# Designing a nanobody against a DUF6922 protein

The target was a DUF6922 domain-containing protein from Bacillota.

Target sequence: MKKTIPERFKIYFWDVNIDEIDLEKHKRFVIERILNYGDHQALFWLKENYDETMIKEAVKKSRNLTRKTARFWQAYFNLSEEEMRCFTKF

Starting nanobody, numbered sequentially like the target: EVQLVESGGGLVQTGDSLRLSCAASGSTSSIGASAWFRQAPGKQRELVARVKGGEDTGYADFAKVRFTISRDTAKQTVYLQMSSLRPEDTAVYYCAVRGDSLIYWGQGTQVTVSS

Modelled complex:
Amino acid sequence: MKKTIPERFKIYFWDVNIDEIDLEKHKRFVIERILNYGDHQALFWLKENYDETMIKEAVKKSRNLTRKTARFWQAYFNLSEEEMRCFTKF
Amino acid sequence: EVQLVESGGGLVQTGDSLRLSCAASGSTSSIGASAWFRQAPGKQRELVARVKGGEDTGYADFAKVRFTISRDTAKQTVYLQMSSLRPEDTAVYYCAVRGDSLIYWGQGTQVTVSS
Repeated sequence: MKKTIPERFKIYFWDVNIDEIDLEKHKRFVIERILNYGDHQALFWLKENYDETMIKEAVKKSRNLTRKTARFWQAYFNLSEEEMRCFTKF
Repeated sequence: EVQLVESGGGLVQTGDSLRLSCAASGSTSSIGASAWFRQAPGKQRELVARVKGGEDTGYADFAKVRFTISRDTAKQTVYLQMSSLRPEDTAVYYCAVRGDSLIYWGQGTQVTVSS
């Protein structure tokens, strides 16, 4: 059975064709969107679908986190700025 | 960074029309998608209309006939033309745009429709 984004969270993906989102192929994108814009229920759903290691890797490797999101998850995972692409210049 | 300013809201009567504007400033990148959302008191924010690329528009069912989203790329402005307004359209209206990779939200403009 293919998992899909719940209806109540589709508003965070208003700018793409939601039927084309595959939770495995597009995991970085889904994680980034929920971390940036999701509410607490969206974050709970995210953690049900992606383990903490996957989320931590997204936090470290993404250049697409808002400053607020990047700082929050930096503290949560106890990461240095050098470990996060959002804070490194290249 | 993109900053958004909505305008054009106000108090109107049932049957009136309004045009909302959302001006983007500070942007050095192209805007790939734009949308209007609304939130009435005690309700969840809901999509009103979106436009992607040049002409790929989408509307909520309540908006399909009465509202039109458009944009003026020269002015970096997105519009929502609202016609035949009803009391249930009373809400704060927000614009959103996707800049480079991030979504930016405006502060909102109040629309109040009296019977």

The structures and binding changes below were predicted by computation, not observed in experiments.

## 1. Position 103

As a result of phenylalanine in place of Ile103, in the binder's CDR3 loop, predicted affinity rose. Isoleucine had packed against the target's Trp14, Arg33 and Tyr37, with a backbone hydrogen bond to Tyr37. Phenylalanine kept all this and also reached Tyr12 and Asp15, so the broader ring probably filled this aromatic patch better. This candidate became the current lead.

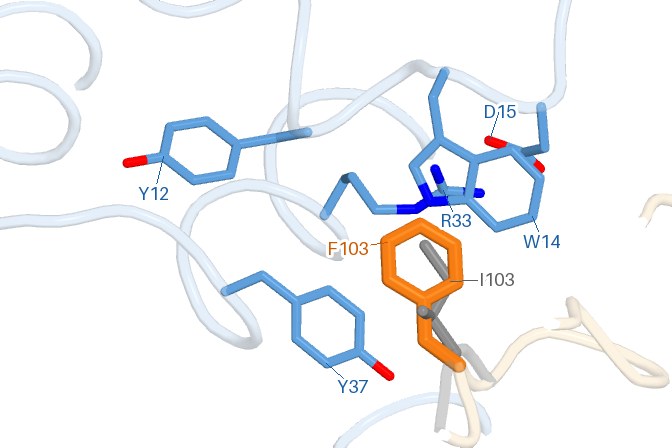
Phenylalanine (orange) in place of Ile103 (gray), with the target's Tyr12, Trp14, Asp15, Arg33 and Tyr37 in blue. In every panel, a dashed line is a polar contact in that particular model; a bond that most other predictions lack is treated as absent in the text.

## 2. Position 35

Substituting serine for Ala35 in CDR1 sharply reduced predicted affinity. Alanine had rested against the target's Trp14, while the variant could not be placed reliably on the target. A hydroxyl may be costly to bury beside that ring.

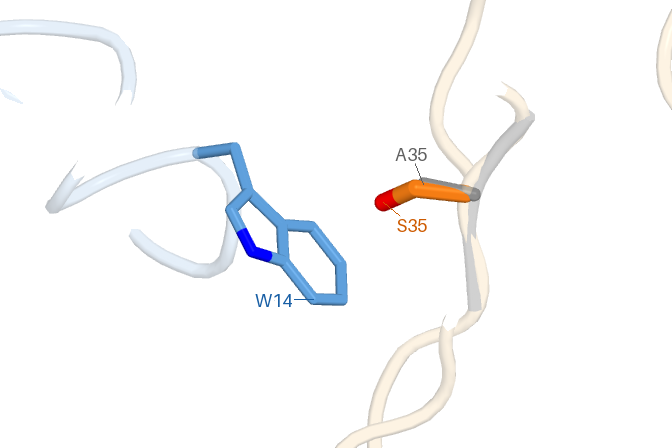
Serine in place of Ala35, laid onto the earlier pose beside the target's Trp14.

## 3. Positions 34, 35, 101 and 103

Once threonine replaced Ser34, glycine Ala35, arginine Ser101 and leucine Phe103, the modelled interaction was badly undermined. Threonine, like serine, only grazed the target's Trp14, and glycine gave up alanine's packing there. Arginine lost serine's hydrogen bond to the target's Asn64, while leucine fell short of Tyr12 and Asp15. Any of these losses could have contributed.

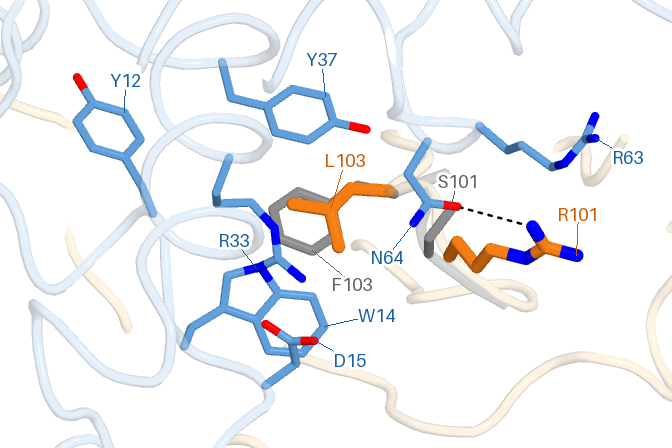
Leucine in place of Phe103 and arginine in place of Ser101, with target residues including Trp14, Tyr37 and Asn64.

## 4. Positions 52, 56, 100 and 103

Arginine in place of Lys52, serine in place of Asp56, glycine in place of Asp100 and isoleucine in place of Phe103 were together unfavorable for predicted binding. In CDR2, Arg52 traded lysine's hydrogen bond to the target's Asn17 for one to the Val16 backbone. Positions 56 and 100 made little or no contact either way. Isoleucine surrendered the ring's extra reach, a plausible but unisolated cause.

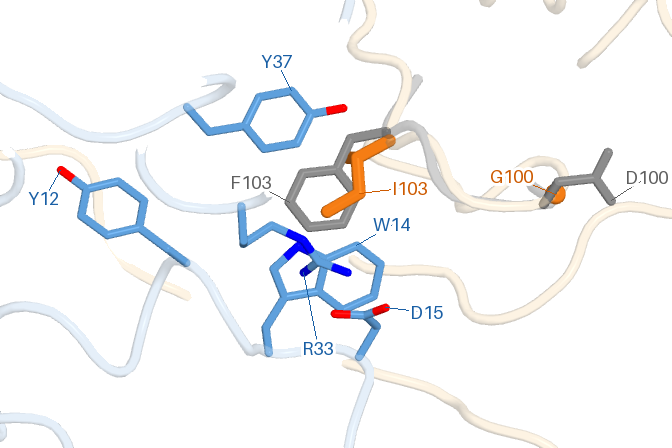
Isoleucine in place of Phe103 and glycine in place of Asp100, with target residues including Tyr12, Trp14 and Tyr37.

## 5. Position 103

The predicted effect of tyrosine in place of Phe103 was negative. Tyrosine hydrogen-bonded to the backbone of the target's Tyr12 but lost packing against Tyr12 and Asp15, and the binder's Leu47 and Arg98 slipped off Trp14. The new bond apparently did not repay the cost of accommodating a hydroxyl.

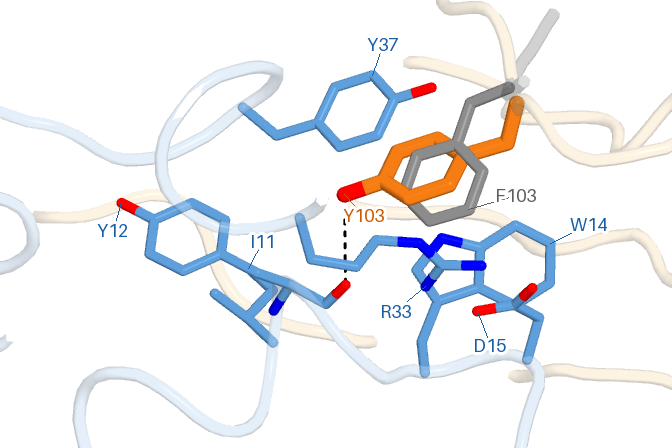
Tyrosine in place of Phe103, with target residues including Ile11, Tyr12, Trp14 and Asp15.

## 6. Positions 50, 52, 102 and 103

With methionine in place of Arg50, aspartate in place of Lys52, histidine in place of Leu102 and valine in place of Phe103, expected binding was far weaker than the current lead's. The binder shifted on the target. Met50 added the target's Ile11 to arginine's contact with Trp14, but Asp52 left Val16 and Asn17, His102 made no steady contact, and Val103 held only Trp14. Losing these anchors together may explain the shift.

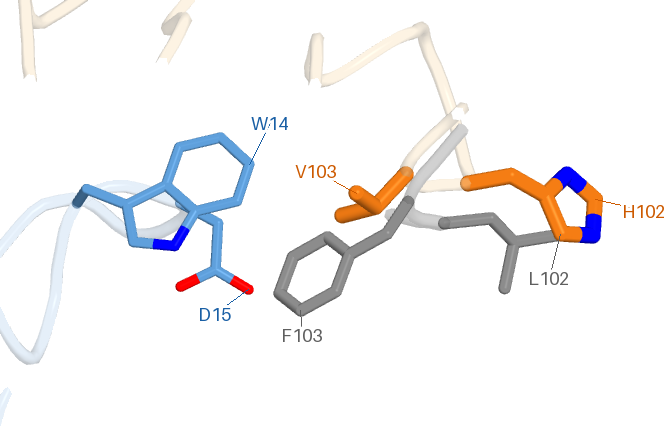
Valine in place of Phe103 and histidine in place of Leu102, with the old binder laid onto the new pose near the target's Trp14 and Asp15.

## 7. Positions 34, 97, 98 and 102

As a result of alanine in place of Ser34, isoleucine in place of Val97, tyrosine in place of Arg98 and proline in place of Leu102, much predicted affinity was lost. No trustworthy pose emerged. Arg98 had formed a salt bridge with the target's Asp15, which tyrosine cannot do, while the other replaced residues had only brushed the target. Proline might also have distorted CDR3.

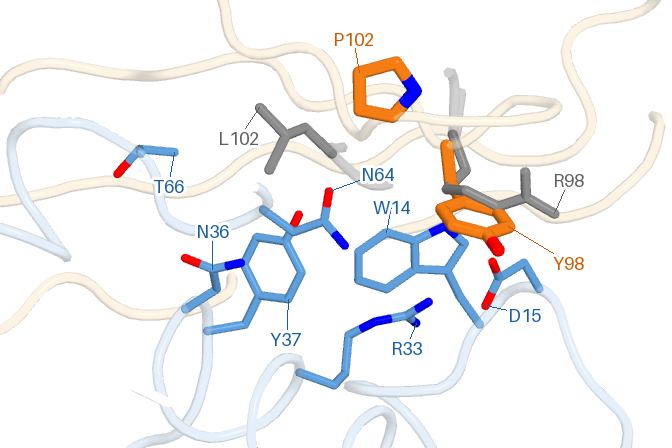
Tyrosine in place of Arg98 and proline in place of Leu102, with target residues including Asp15, Arg33 and Asn64.

## 8. Position 103

Substituting serine for Phe103 greatly reduced predicted affinity and left the binder's placement uncertain. A small polar side chain presumably could not cover the surface that the ring had occupied among the target's Trp14, Arg33 and Tyr37.

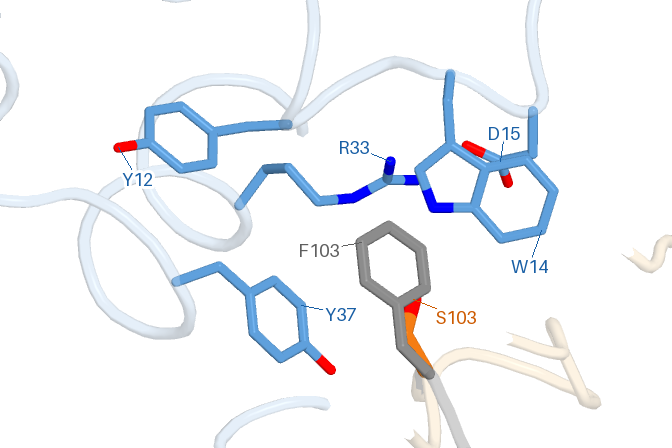
Serine in place of Phe103, with the target's Tyr12, Trp14, Asp15, Arg33 and Tyr37.

## 9. Position 102

Once arginine replaced Leu102, the modelled interaction was severely weakened, with no dependable pose. Leucine had only skimmed the target's Asn36, Tyr37, Asn64 and Thr66, so its contacts do not explain a loss this large. A long, charged side chain may fit poorly here.

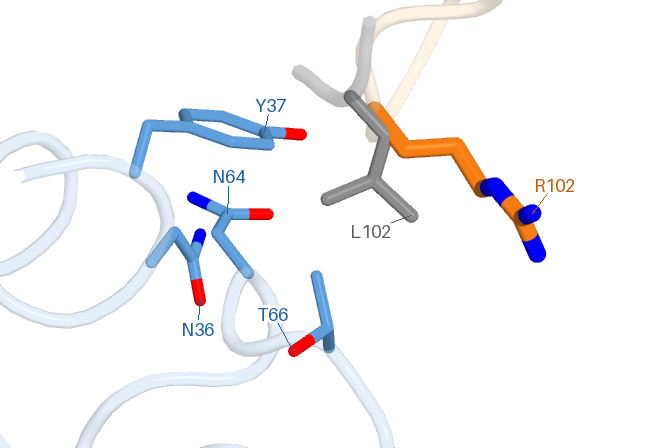
Arginine in place of Leu102, laid onto the earlier pose near the target's Asn36, Tyr37, Asn64 and Thr66.

## 10. Position 34

Glutamine in place of Ser34 was about neutral for predicted binding. Both residues made only glancing contact with the target's Trp14, suggesting that this CDR1 side chain contributed little. The current lead kept its serine.

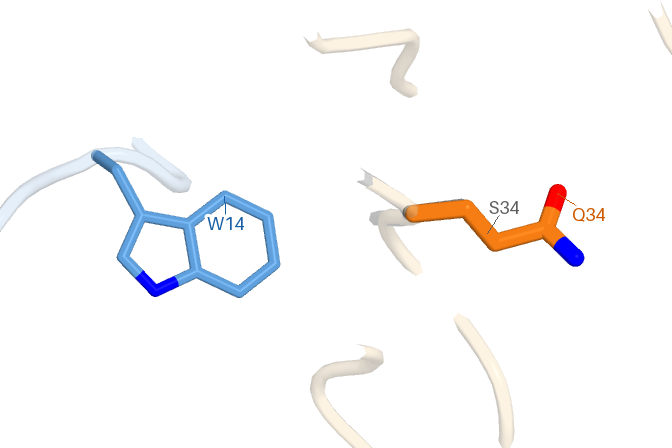
Glutamine in place of Ser34, near the target's Trp14.

## 11. Position 52

The predicted effect of leucine in place of Lys52 was positive. Lysine had packed on the target's Val16 and hydrogen-bonded to Asn17. Leucine lay against both Asp15 and Val16, while the binder's Arg50 gained hydrogen bonds to Asn17 and the Val16 backbone. A compact nonpolar residue seemed to suit this target loop, with its neighbor supplying the polar contacts. This candidate became the current lead.

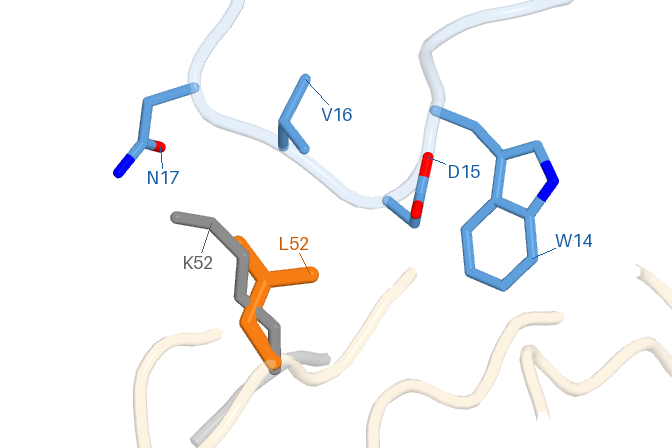
Leucine in place of Lys52, with the target's Trp14, Asp15, Val16 and Asn17.

## 12. Positions 50, 52, 98 and 103

For the variant with histidine in place of each of Arg50, Leu52 and Phe103, and lysine in place of Arg98, expected binding was much weaker. No convincing pose was found. All the replaced residues had gripped the target's Trp14–Asn17 loop through hydrogen bonds, packing or a salt bridge, so no single change could be blamed.

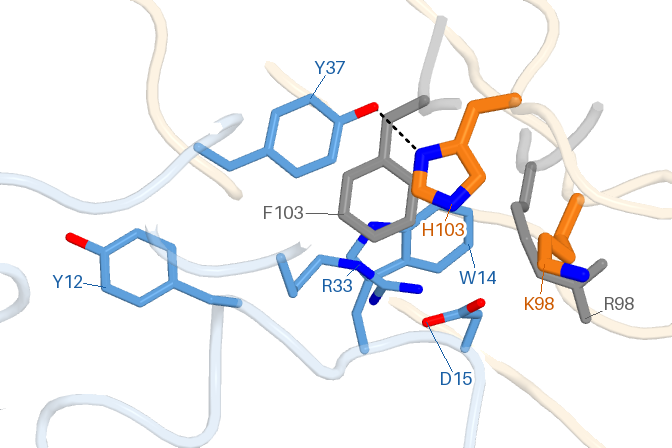
Histidine in place of Phe103 and lysine in place of Arg98, with target residues including Trp14, Asp15 and Arg33.

## 13. Position 98

As a result of isoleucine in place of Arg98, predicted affinity fell steeply. Isoleucine still packed on the target's Trp14 and Asp15, but the salt bridge to Asp15 vanished, as did the hydrogen bond from the binder's Ser101 to Asn64. Arginine's charge pairing apparently outweighed any repulsion from the target's nearby Arg33.

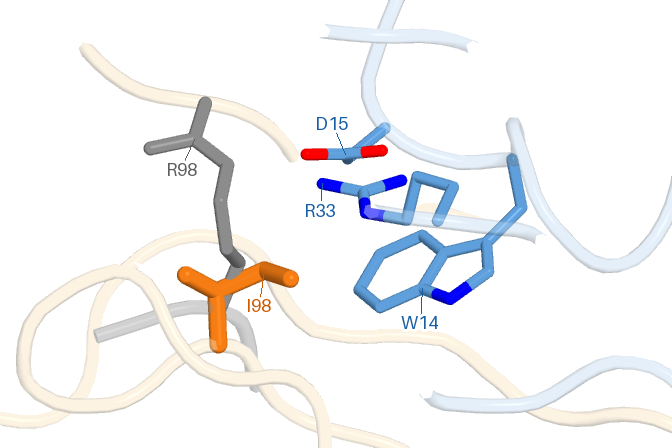
Isoleucine in place of Arg98, with the target's Trp14, Asp15 and Arg33.

## 14. Positions 53, 55, 99 and 101

Substituting serine for Gly53, glycine for Glu55, isoleucine for Gly99 and methionine for Ser101 enhanced predicted affinity. Only position 101 touched the target steadily. Methionine gave up serine's hydrogen bond to the target's Asn64 but still packed there and reached Phe29. Elsewhere, the binder's Arg50 lost its bond to Asn17. The added nonpolar contact may have helped, though the other changes could have reshaped the loops. All four were carried into the current lead.

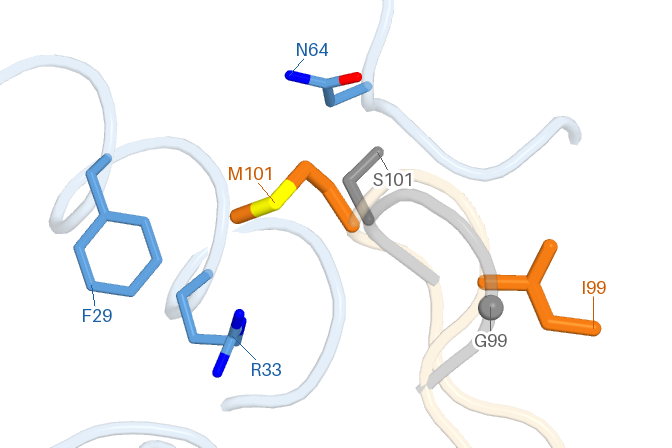
Methionine in place of Ser101 and isoleucine in place of Gly99, with the target's Phe29, Arg33 and Asn64.

## 15. Position 103

Once tyrosine replaced Phe103 in this newer lead, the modelled interaction was heavily undermined. Tyrosine lost packing on the target's Asp15 and, this time, made no hydrogen bond to Tyr12. Its hydroxyl may have been buried without a partner, though the contacts alone do not explain the size of the drop.

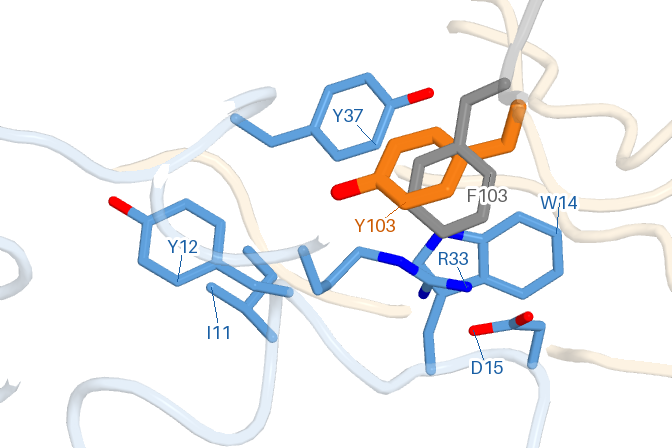
Tyrosine in place of Phe103, with target residues including Tyr12, Trp14, Asp15 and Tyr37.

## 16. Position 103

Isoleucine in place of Phe103 was unfavorable for predicted binding. It kept the target's Trp14, Arg33 and Tyr37 but missed Asp15, again suggesting that the ring's reach mattered. Phenylalanine stayed.

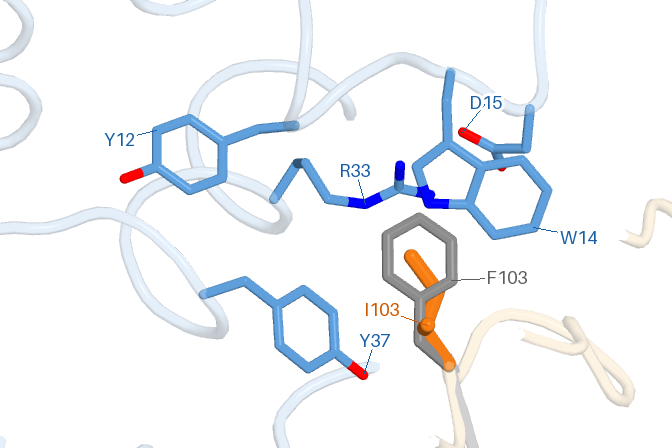
Isoleucine in place of Phe103, with the target's Tyr12, Trp14, Asp15, Arg33 and Tyr37.

## What this target wants

Candidate 14 was the best overall, with a confidently modelled interface and far stronger predicted binding than the start. It carried Leu52, Ser53, Gly55, Ile99, Met101 and Phe103.

Final sequence: EVQLVESGGGLVQTGDSLRLSCAASGSTSSIGASAWFRQAPGKQRELVARVLSGGDTGYADFAKVRFTISRDTAKQTVYLQMSSLRPEDTAVYYCAVRIDMLFYWGQGTQVTVSS

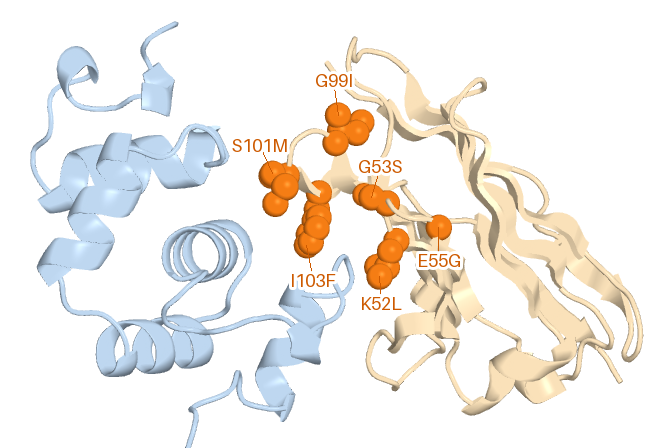
The final complex, with the target pale blue, the binder pale orange and side chains that differ from the start as orange spheres.

The predictions favor a nonpolar cradle for the target's Trp14, formed by the binder's Ala35, Phe37, Ala96 and Phe103. At position 103 they favor a plain aromatic ring that also spans the target's Asp15, Arg33 and Tyr37.

Around that core, they favor the binder's Arg98 paired with the target's Asp15, Leu52 packed against Asp15 and Val16, and Arg50 hydrogen-bonded to that loop's backbone. Methionine at 101, reaching the target's Phe29, looks useful but was never tested alone.

They argue against a hydroxyl at binder positions 35 or 103, a smaller side chain at 103, arginine at 102, and giving up the salt bridge at 98.